# Fitting an antibody to a CrpP-related protein

A tryptophan set in a helix is the landmark of this site on the CrpP-related protein of Alcaligenes xylosoxydans xylosoxydans. Nothing here rests on measurement: structures and outcomes alike are predictions.

Target sequence: MKCEEIQKLGAQAARNGQTLLDCPYFKAAARPGQTAEALAEWRHNVEAWEAGFRSEVRRRPRVAAETSGPISSAARR

Starting antibody Fv: VH: EVQLVQSGAEVKKPGASVKVSCKASGYSDIDDFMHWVRQAPGQGLEWIGGIMDLFKRTIYRRKFQGRVTMTADTSTSTVYMELSSLRSEDTAVYYCARWNDNGNDYWGQGTLVTVSS VL: DVQVTQSPSSLSASVGDRVTITCRSSQSLLDEFNKNRLSWYLHKPGKAPQLLIYEDKNRASGVPDRFSGSGSGTDFTLTISSLQPEDFATYYCMQELMVPQTFGQGTKVEIK

The two are predicted to dock like this:
């Protein structure tokens, strides 16, 4: 699967309200074999998925407003 | 061959904390996703949470959020689960487990934690 | 959270019997790689759980041929073709499509 396709899966997971631990590459069938090459490919896929996920979270900052919004707004209402 | 060895049984009073260790030996590192599962007397298996230290990720089942902390020490290939504010219903056998590939699955021997006054 | 429900809760059987246990998921367990993320575990008192079946139908390393799994989407079956003395235990299905991973309530297989 190409890096761009993997990034799109990560972005879609973020839109669906999933977490970084819902990464499909953490599932047993996607886990790496016991070679350095297989581990490197797996790590690359995880990083691509997470990049897409994080990119989508940055694009949707409203969801995190309670953690970074002005405290005075909440206190006044 | 990966082996997971857990710390010994613990007896605690309500309100205390317990920290269970799980040491990996053999080929694999603890960089993989490590899970904790428990079984209370007369109950089924219950997933508590997991840690993947390579990516600095932890996630806990909601009912344990705020009471559980999972950490890893890669220099000793050991993961830890600490459960605080213990209650009698936390009496259980606690297992660590890790996923590997293609149907290989590894479990620790279990650690009995008894919470009684 | 994804719920998985087993049936029956318990059963009594004799050595040599064919045993069937079912597991139903509250949603499809098919992942992005067209694999059903449903596993079966065997658990005996005083021992750690043992993986029997992963991805709904694949036997784990060292698991005898008498254990088989099948299923689709939401409905899964574990079959023991000829029950052996060592097979008296509690069996759990577990979904691993979504975090938190969840176990069925268990099926206790007892000697008749």
């Amino acid at each position: 699967m190409k890096c761009e396709e993997i990034q799109k899966l990560g972005a879609q997971a973020a839109r669906n309200g999933q977490t970084l631990l819902d990464c499909p590459y953490f599932k047993a069938a996607a886990r790496p074999g016991q070679t350095a090459e297989a581990l490197a490919e797996w790590r690359h896929n995880v990083e691509a998925w997470e990049a897409g996920f994080r990119s989508e979270v940055r694009r949707r900052p409203r969801v995190a407003a309670e953690t970074s919004g002005p405290i005075s707004s909440a206190a006044r209402r | 061959e990966v082996q997971l060895v857990q710390s010994g049984a613990e007896v605690k009073k309500p309100g205390a904390s317990v920290k269970v260790s799980c040491k990996a030996s053999g080929y694999s590192d603890i960089d993989d996703f490590m899970h904790w599962v428990r079984q209370a007397p007369g109950q089924g298996l219950e997933w508590i949470g997991g840690i993947m230290d390579l990516f600095k990720r932890t996630i806990y089942r909601r009912k344990f959020q705020g009471r559980v902390t999972m950490t890893a020490d890669t220099s000793t290939s050991t993961v830890y689960m600490e459960l605080s504010s213990l209650r009698s219903e936390d009496t259980a056998v606690y297992y660590c487990a890790r996923w590997n590939d293609n149907g290989n699955d590894y479990w620790g021997q279990g650690t009995l934690v008894t919470v009684s006054s | 959270d994804v719920q998985v429900t087993q049936s029956p809760s318990s059963l009594s059987a004799s050595v040599g019997d064919r045993v069937t246990i079912t597991c139903r998921s509250s949603q499809s367990l098919l992942d992005e790689f067209n694999k059903n993320r449903l596993s079966w575990y065997l658990h005996k008192p005083g021992k750690a759980p043992q993986l029997l079946i992963y991805e709904d139908k694949n036997r784990a390393s060292g698991v005898p041929d008498r254990f088989s799994g099948s299923g689709s989407g939401t409905d899964f079956t574990l079959t023991i073709s000829s029950l052996q003395p060592e097979d008296f235990a509690t069996y759990y299905c577990m979904q691993e499509l979504m975090v938190p991973q969840t176990f069925g309530q268990g099926t206790k297989v007892e000697i008749k």

Binder residues are marked HC (heavy chain) or LC (light chain), and unmarked residues belong to the target. Numbering runs sequentially along each chain.

## Round 1

Problem: The starting design has no reliable placement on the target. What follows from HC D to Q at position 32 and LC M to R at position 98?

Solution: The pair is predicted to boost binding and is kept. LC R98 lies against Q18 and D22, though near the positive K27, while HC Q32 grazes R31. Arginine may suit the acidic D22, but either mutation could be responsible.

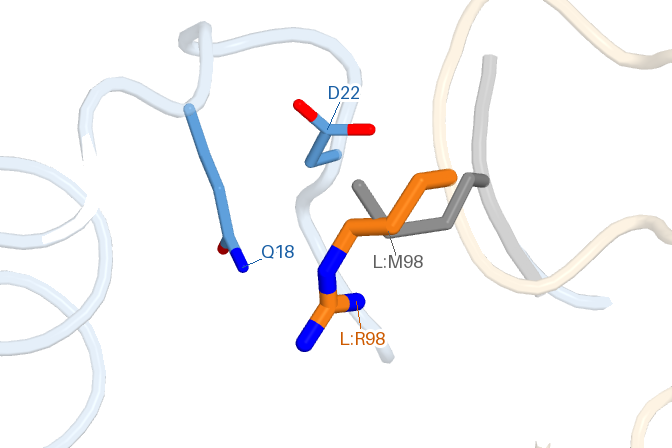
LC M to R at position 98, old side chain gray and new orange, with target Q18 and D22 blue. Here and below, any dashes link polar atoms that lie close in one sampled model; a bond that most other predictions lack is treated as absent in the text.

## Round 2

Problem: HC R57 touches L21 and pairs with E50, LC F33 rests on P24 and Y25, and HC D101 and LC L97 make glancing contacts. What about HC R to W at position 57, HC D to F at 101, LC F to P at 33 and LC L to Y at 97?

Solution: The set is predicted to be harmless, but is not adopted. In a shifted pose, HC W57 covers L20, F26, V46 and W49 and hydrogen-bonds to E50, while HC F101 meets F26, K27 and A28. Lost LC contacts with D22, P24 and Y25 may cancel these gains.

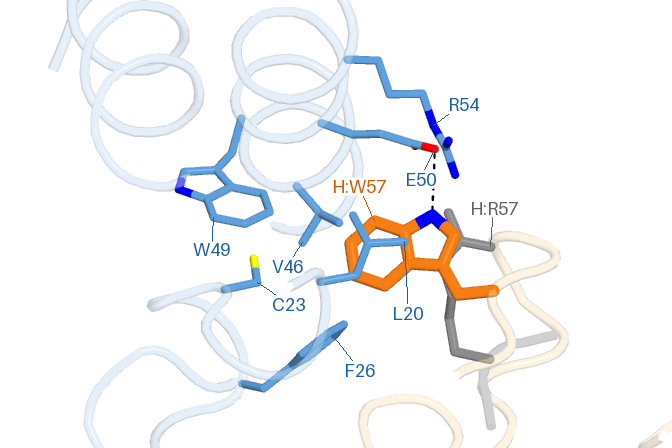
HC R to W at position 57, with L20, F26, V46, W49 and E50.

## Round 3

Problem: HC D29 has no stable partner, and HC L54 leans on W42. Do HC D to G at position 29 and HC L to Y at 54 matter?

Solution: Predicted binding hardly moves, and neither is kept. HC Y54 lies against R43 instead, apparently an even trade.

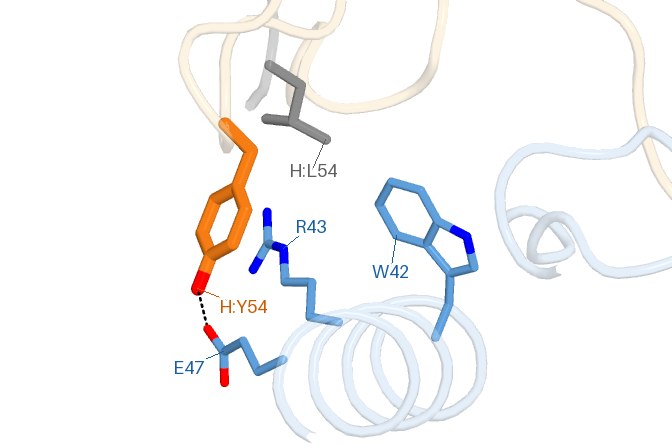
HC L to Y at position 54, with W42, R43 and E47.

## Round 4

Problem: HC R57 holds L21 and E50, and LC F33 covers P24 and Y25. How do HC R to T at position 57 and LC F to H at 33 fare?

Solution: They are predicted to diminish binding sharply and are dropped. The binder can no longer be placed reliably. Round 2 tolerated changes at both positions, so perhaps tryptophan supplied compensating contacts that the small threonine cannot.

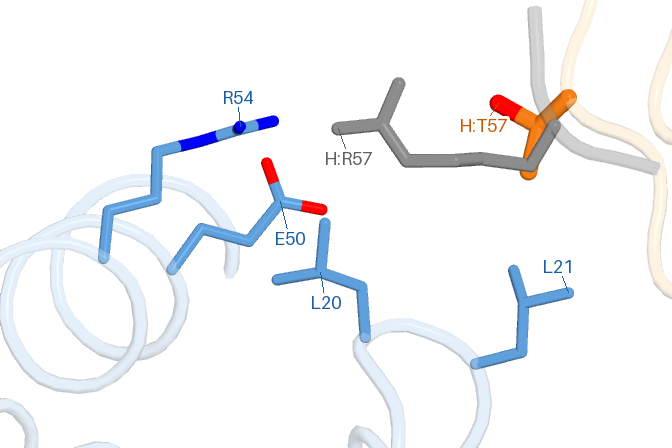
HC R to T at position 57, overlaid on the earlier pose, with L20, L21, E50 and R54.

## Round 5

Problem: HC F33 contacts F26, and HC T58 brushes L21. What comes of HC F to Y at position 33 and HC T to I at 58?

Solution: The pair is predicted to be neutral and is set aside. Both new residues only skim L21, suggesting that the old contact with F26 contributes little.

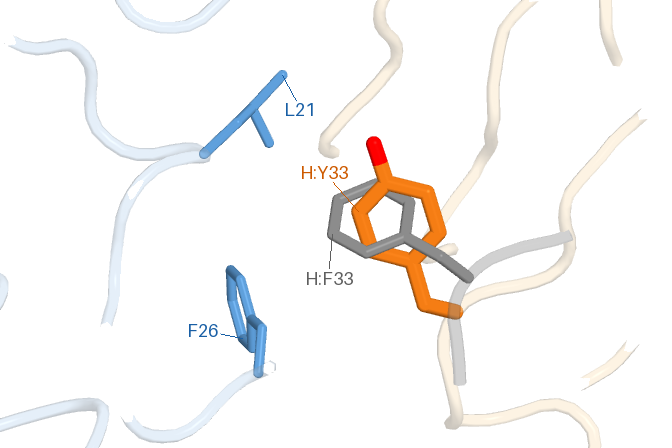
HC F to Y at position 33, with L21 and F26.

## Round 6

Problem: HC Q32 and HC D101 both graze R31. What happens with HC Q to Y at position 32 and HC D to S at 101?

Solution: Binding is predicted to stay level, so the best design so far stands. HC Y32 meets P32 and hydrogen-bonds to the G33 backbone, while HC S101 makes only faint contacts. The contacts do not explain the lack of gain.

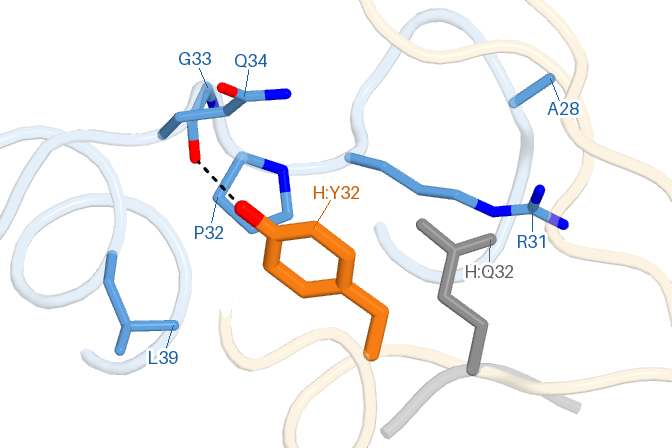
HC Q to Y at position 32, with R31, P32 and G33.

## Round 7

Problem: HC N100 touches A28, while LC V99 touches L21 and bonds to D22 through its backbone. What do HC N to G at position 100 and LC V to S at 99 do?

Solution: They are predicted to be harmless, but are not retained. The pose moves and HC G100 loses contact. LC S99 keeps the backbone bond and adds another hydrogen bond to D22, possibly offsetting lost packing.

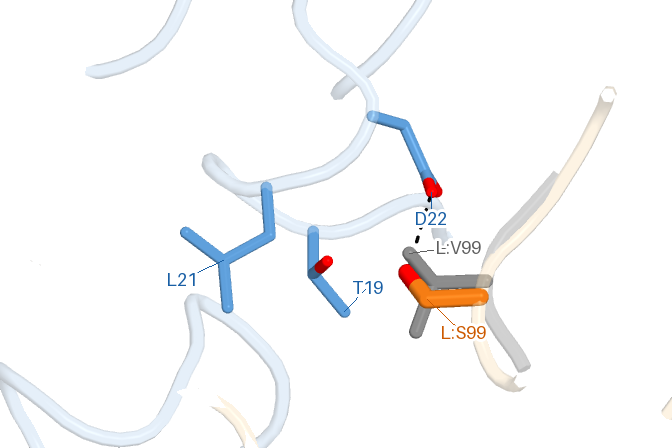
LC V to S at position 99, with T19, L21 and D22.

## Round 8

Problem: HC D101 scarcely reaches R31. What is the effect of HC D to E at position 101?

Solution: Predicted binding is essentially unchanged, and aspartate stays. The longer glutamate forms a salt bridge with R31, which may only just repay the cost of shedding water.

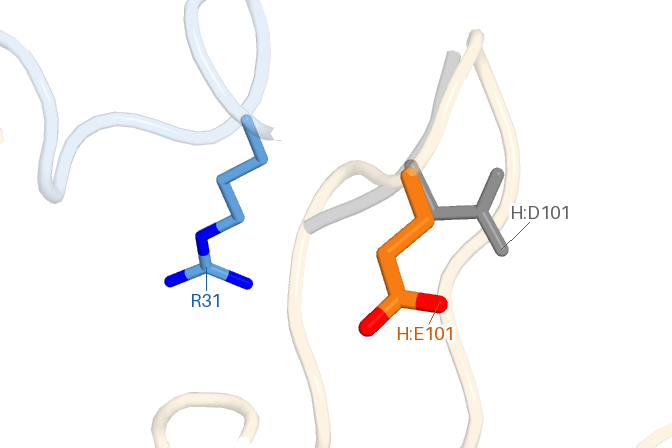
HC D to E at position 101, with R31.

## Round 9

Problem: HC F55 sits against F26, W42 and V46. How does HC F to M at position 55 compare?

Solution: The mutation is predicted to be harmless and is left out. Methionine retains W42 and V46 in a shifted pose, so a flexible hydrophobic chain seems an adequate substitute for the ring.

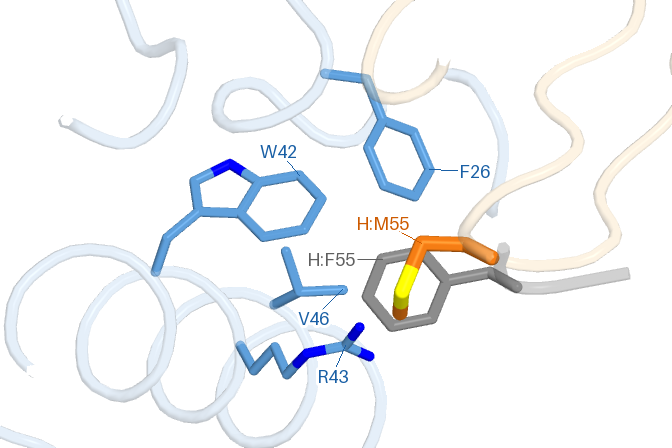
HC F to M at position 55, with F26, W42 and V46.

## Round 10

Problem: HC Q32 grazes R31, HC M52 contacts F26, LC L97 skims D22 and K27, and LC Q101 lacks a stable partner. What about HC Q to Y at position 32, HC M to I at 52, LC L to H at 97 and LC Q to Y at 101?

Solution: Together they are predicted to be helpful, and all are carried forward. HC Y32 lies against P32, L39 and W42, HC I52 keeps F26, and LC H97 makes a backbone hydrogen bond to K27. LC Y101 has no lasting contact. Covering the nonpolar patch may help, but the same HC tyrosine brought no net gain in round 6, so context probably matters.

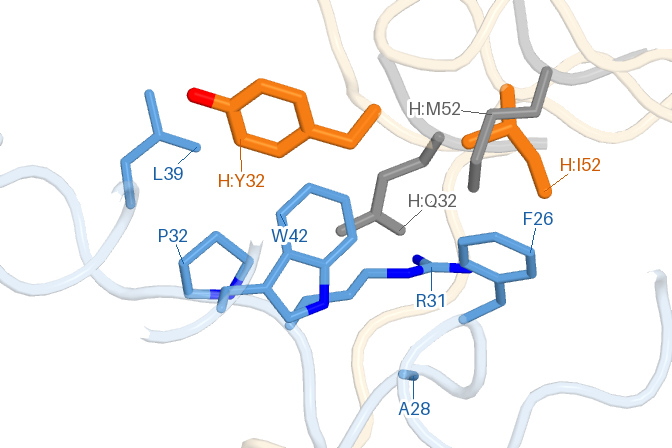
HC Q to Y at position 32 and HC M to I at 52, with F26, P32, L39 and W42.

## Round 11

Problem: HC Y27 touches Q34, while LC E32 touches L9 and P24 and forms a salt bridge with K27. What follows from HC Y to Q at position 27 and LC E to I at 32?

Solution: The pair is predicted to diminish binding and is discarded. LC I32 keeps the packing without the salt bridge, HC Q27 loses Q34, and HC Y32 leaves W42. Any of these losses could contribute.

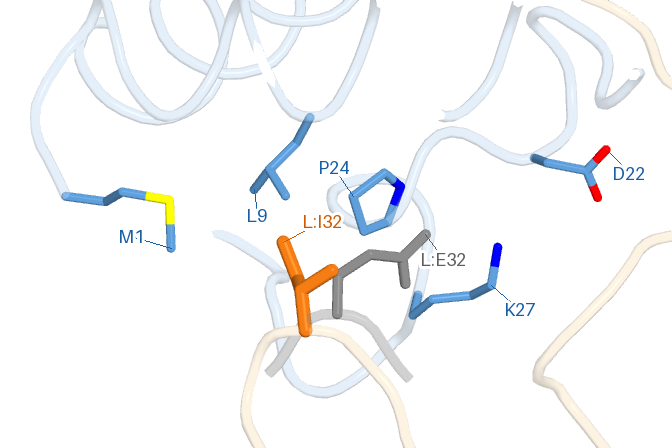
LC E to I at position 32, with L9, P24 and K27.

## Round 12

Problem: LC P100 makes no lasting target contact. Does LC P to A at position 100 matter?

Solution: It is predicted to be harmful, so proline stays. Alanine makes no contact either, but the pose shifts and LC V99 loses its backbone bond to D22, although LC R98 gains a salt bridge there. Proline's rigidity probably holds the loop in shape.

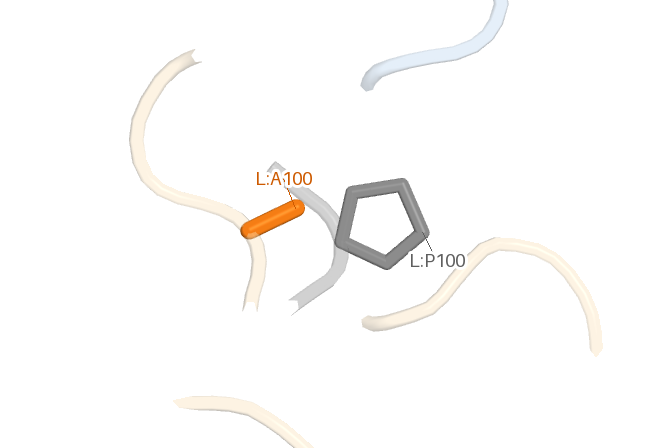
LC P to A at position 100, with the old binder overlaid on the new pose.

## Round 13

Problem: LC E32 engages L9, P24 and K27, while LC E96 brushes K27 and A28. How do LC E to P at position 32 and LC E to D at 96 fare?

Solution: Predicted to boost binding, they join the best design so far. LC P32 keeps L9 and P24 without the salt bridge, and LC D96 makes a backbone hydrogen bond to K27. LC R98 gains a hydrogen bond to Q18, and LC V99 meets L21. The loops may be better seated, and the old salt bridge appears dispensable here.

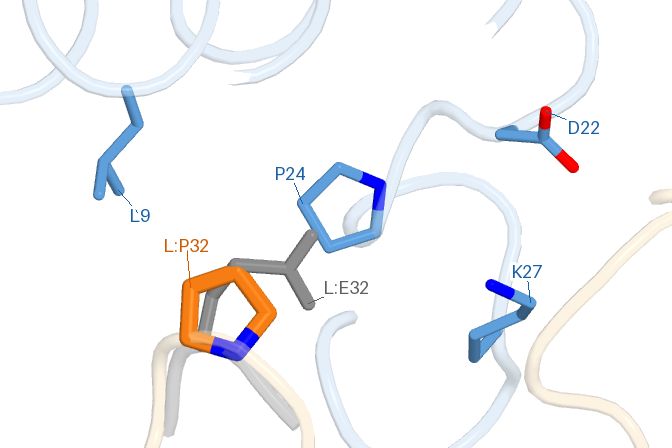
LC E to P at position 32, with L9, P24 and K27.

## Round 14

Problem: HC F33 rests on F26. What does HC F to P at position 33 do?

Solution: This lone mutation is predicted to be helpful and is kept. Proline touches both L21 and F26. As the pose shifts, HC D31 and HC Y32 take over W42 from HC L54 and HC F55, and HC D31 forms a salt bridge with R43. The compact ring likely allows a better overall fit.

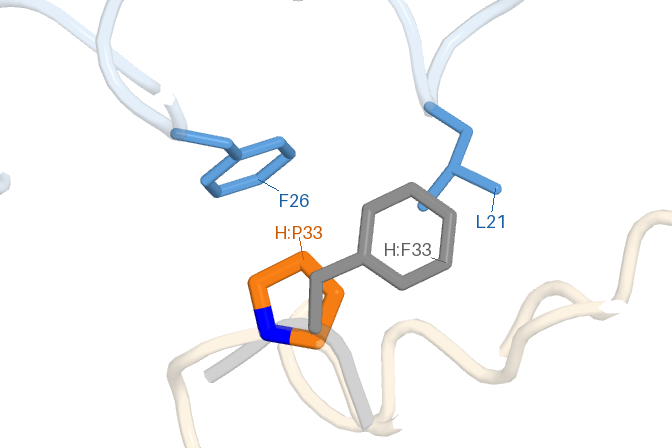
HC F to P at position 33, with L21 and F26 and the old binder overlaid on the new pose.

## Round 15

Problem: HC Y27 now grazes L39, HC D29 pairs with R31, LC Y54 touches A28, and LC Y101 hydrogen-bonds to D22, K27 and the L21 backbone. What comes of HC Y to R at position 27, HC D to T at 29, LC Y to D at 54 and LC Y to L at 101?

Solution: The set is predicted to be very harmful and is rejected. The pose moves, LC D54 only skims A28, and the other three lose contact. Leucine cannot reproduce tyrosine's side-chain hydrogen bonds, one plausible cause alongside the lost salt bridges to R31 and R43.

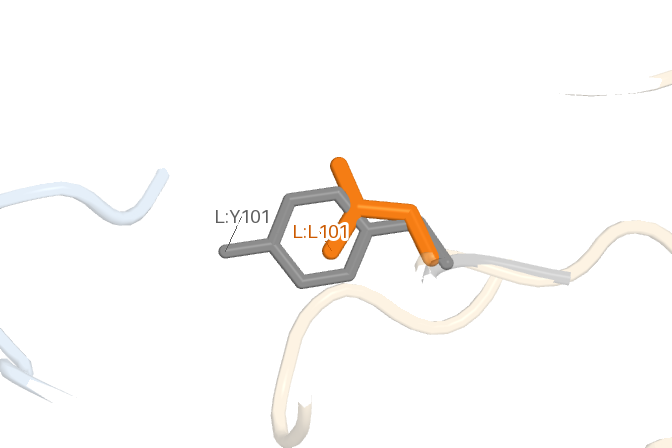
LC Y to L at position 101, with the old binder overlaid on the new pose.

## Round 16

Problem: HC N100 lies against K27 and A28, sharing a backbone hydrogen bond with A28. What happens with HC N to G at position 100 alone?

Solution: It is predicted to be harmless, though asparagine stays. Glycine makes only light contacts around A28, suggesting, as in round 7, that this side chain contributes little.

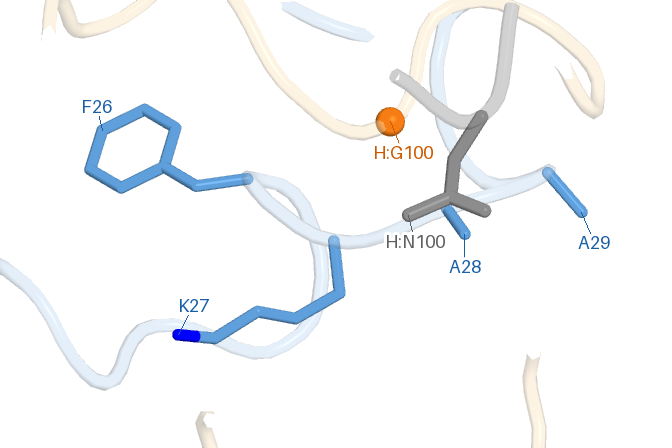
HC N to G at position 100, with K27, A28 and A29.

## Round 17

Problem: HC I52 contacts L20, L21 and F26, while LC V99 touches T19 and L21 and bonds to D22. What about HC I to W at position 52 and LC V to L at 99?

Solution: They are predicted to diminish binding greatly and are dropped. In a shifted pose, HC W52 meets F26 and W42, LC L99 keeps only L21, and HC D31 loses W42 and R43. Extra bulk at either position may push apart a snug interface.

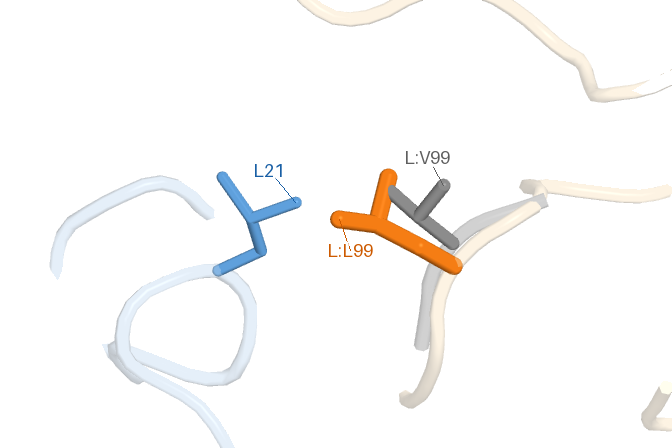
LC V to L at position 99, with L21 and the old binder overlaid on the new pose.

## What this target wants

The best design overall comes from round 14 and includes the mutations of rounds 1, 10 and 13. It has a confidently modelled interface and is predicted to bind far better than the start.

Final design: VH: EVQLVQSGAEVKKPGASVKVSCKASGYSDIDYPMHWVRQAPGQGLEWIGGIIDLFKRTIYRRKFQGRVTMTADTSTSTVYMELSSLRSEDTAVYYCARWNDNGNDYWGQGTLVTVSS VL: DVQVTQSPSSLSASVGDRVTITCRSSQSLLDPFNKNRLSWYLHKPGKAPQLLIYEDKNRASGVPDRFSGSGSGTDFTLTISSLQPEDFATYYCMQDHRVPYTFGQGTKVEIK

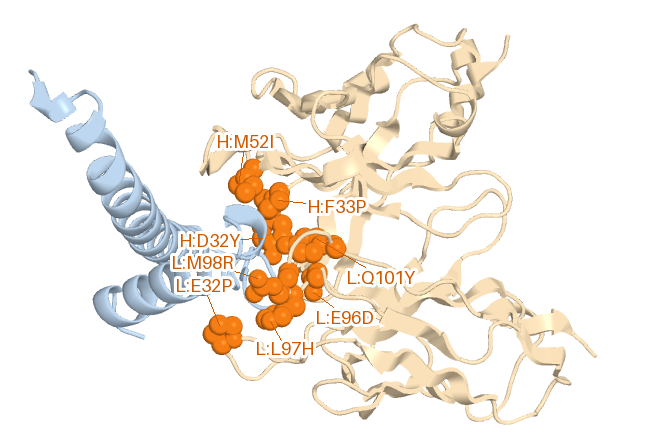
The final complex, target pale blue and binder pale orange, with side chains that differ from the start as orange spheres.

The predictions favor compact nonpolar residues around L21 and F26: HC P33, the only gain traced to a single mutation, along with HC I52 and LC V99. Larger side chains flank them, with HC Y32 on W42, HC F55 on V46, HC R57 on L20 and LC F33 on P24 and Y25.

They also favor polar partners for the target's polar residues: HC D29 for R31, HC D31 for R43, LC D96 for K27, LC R98 for Q18, and LC Y101 for D22 and K27. An added salt bridge does not by itself guarantee a gain.

The predictions argue against replacing LC P100 with alanine. Less certainly, since these mutations came in groups, they discourage enlarging HC I52 and LC V99, shrinking HC R57 while altering LC F33, and stripping the polar contacts of HC D29 and LC Y101.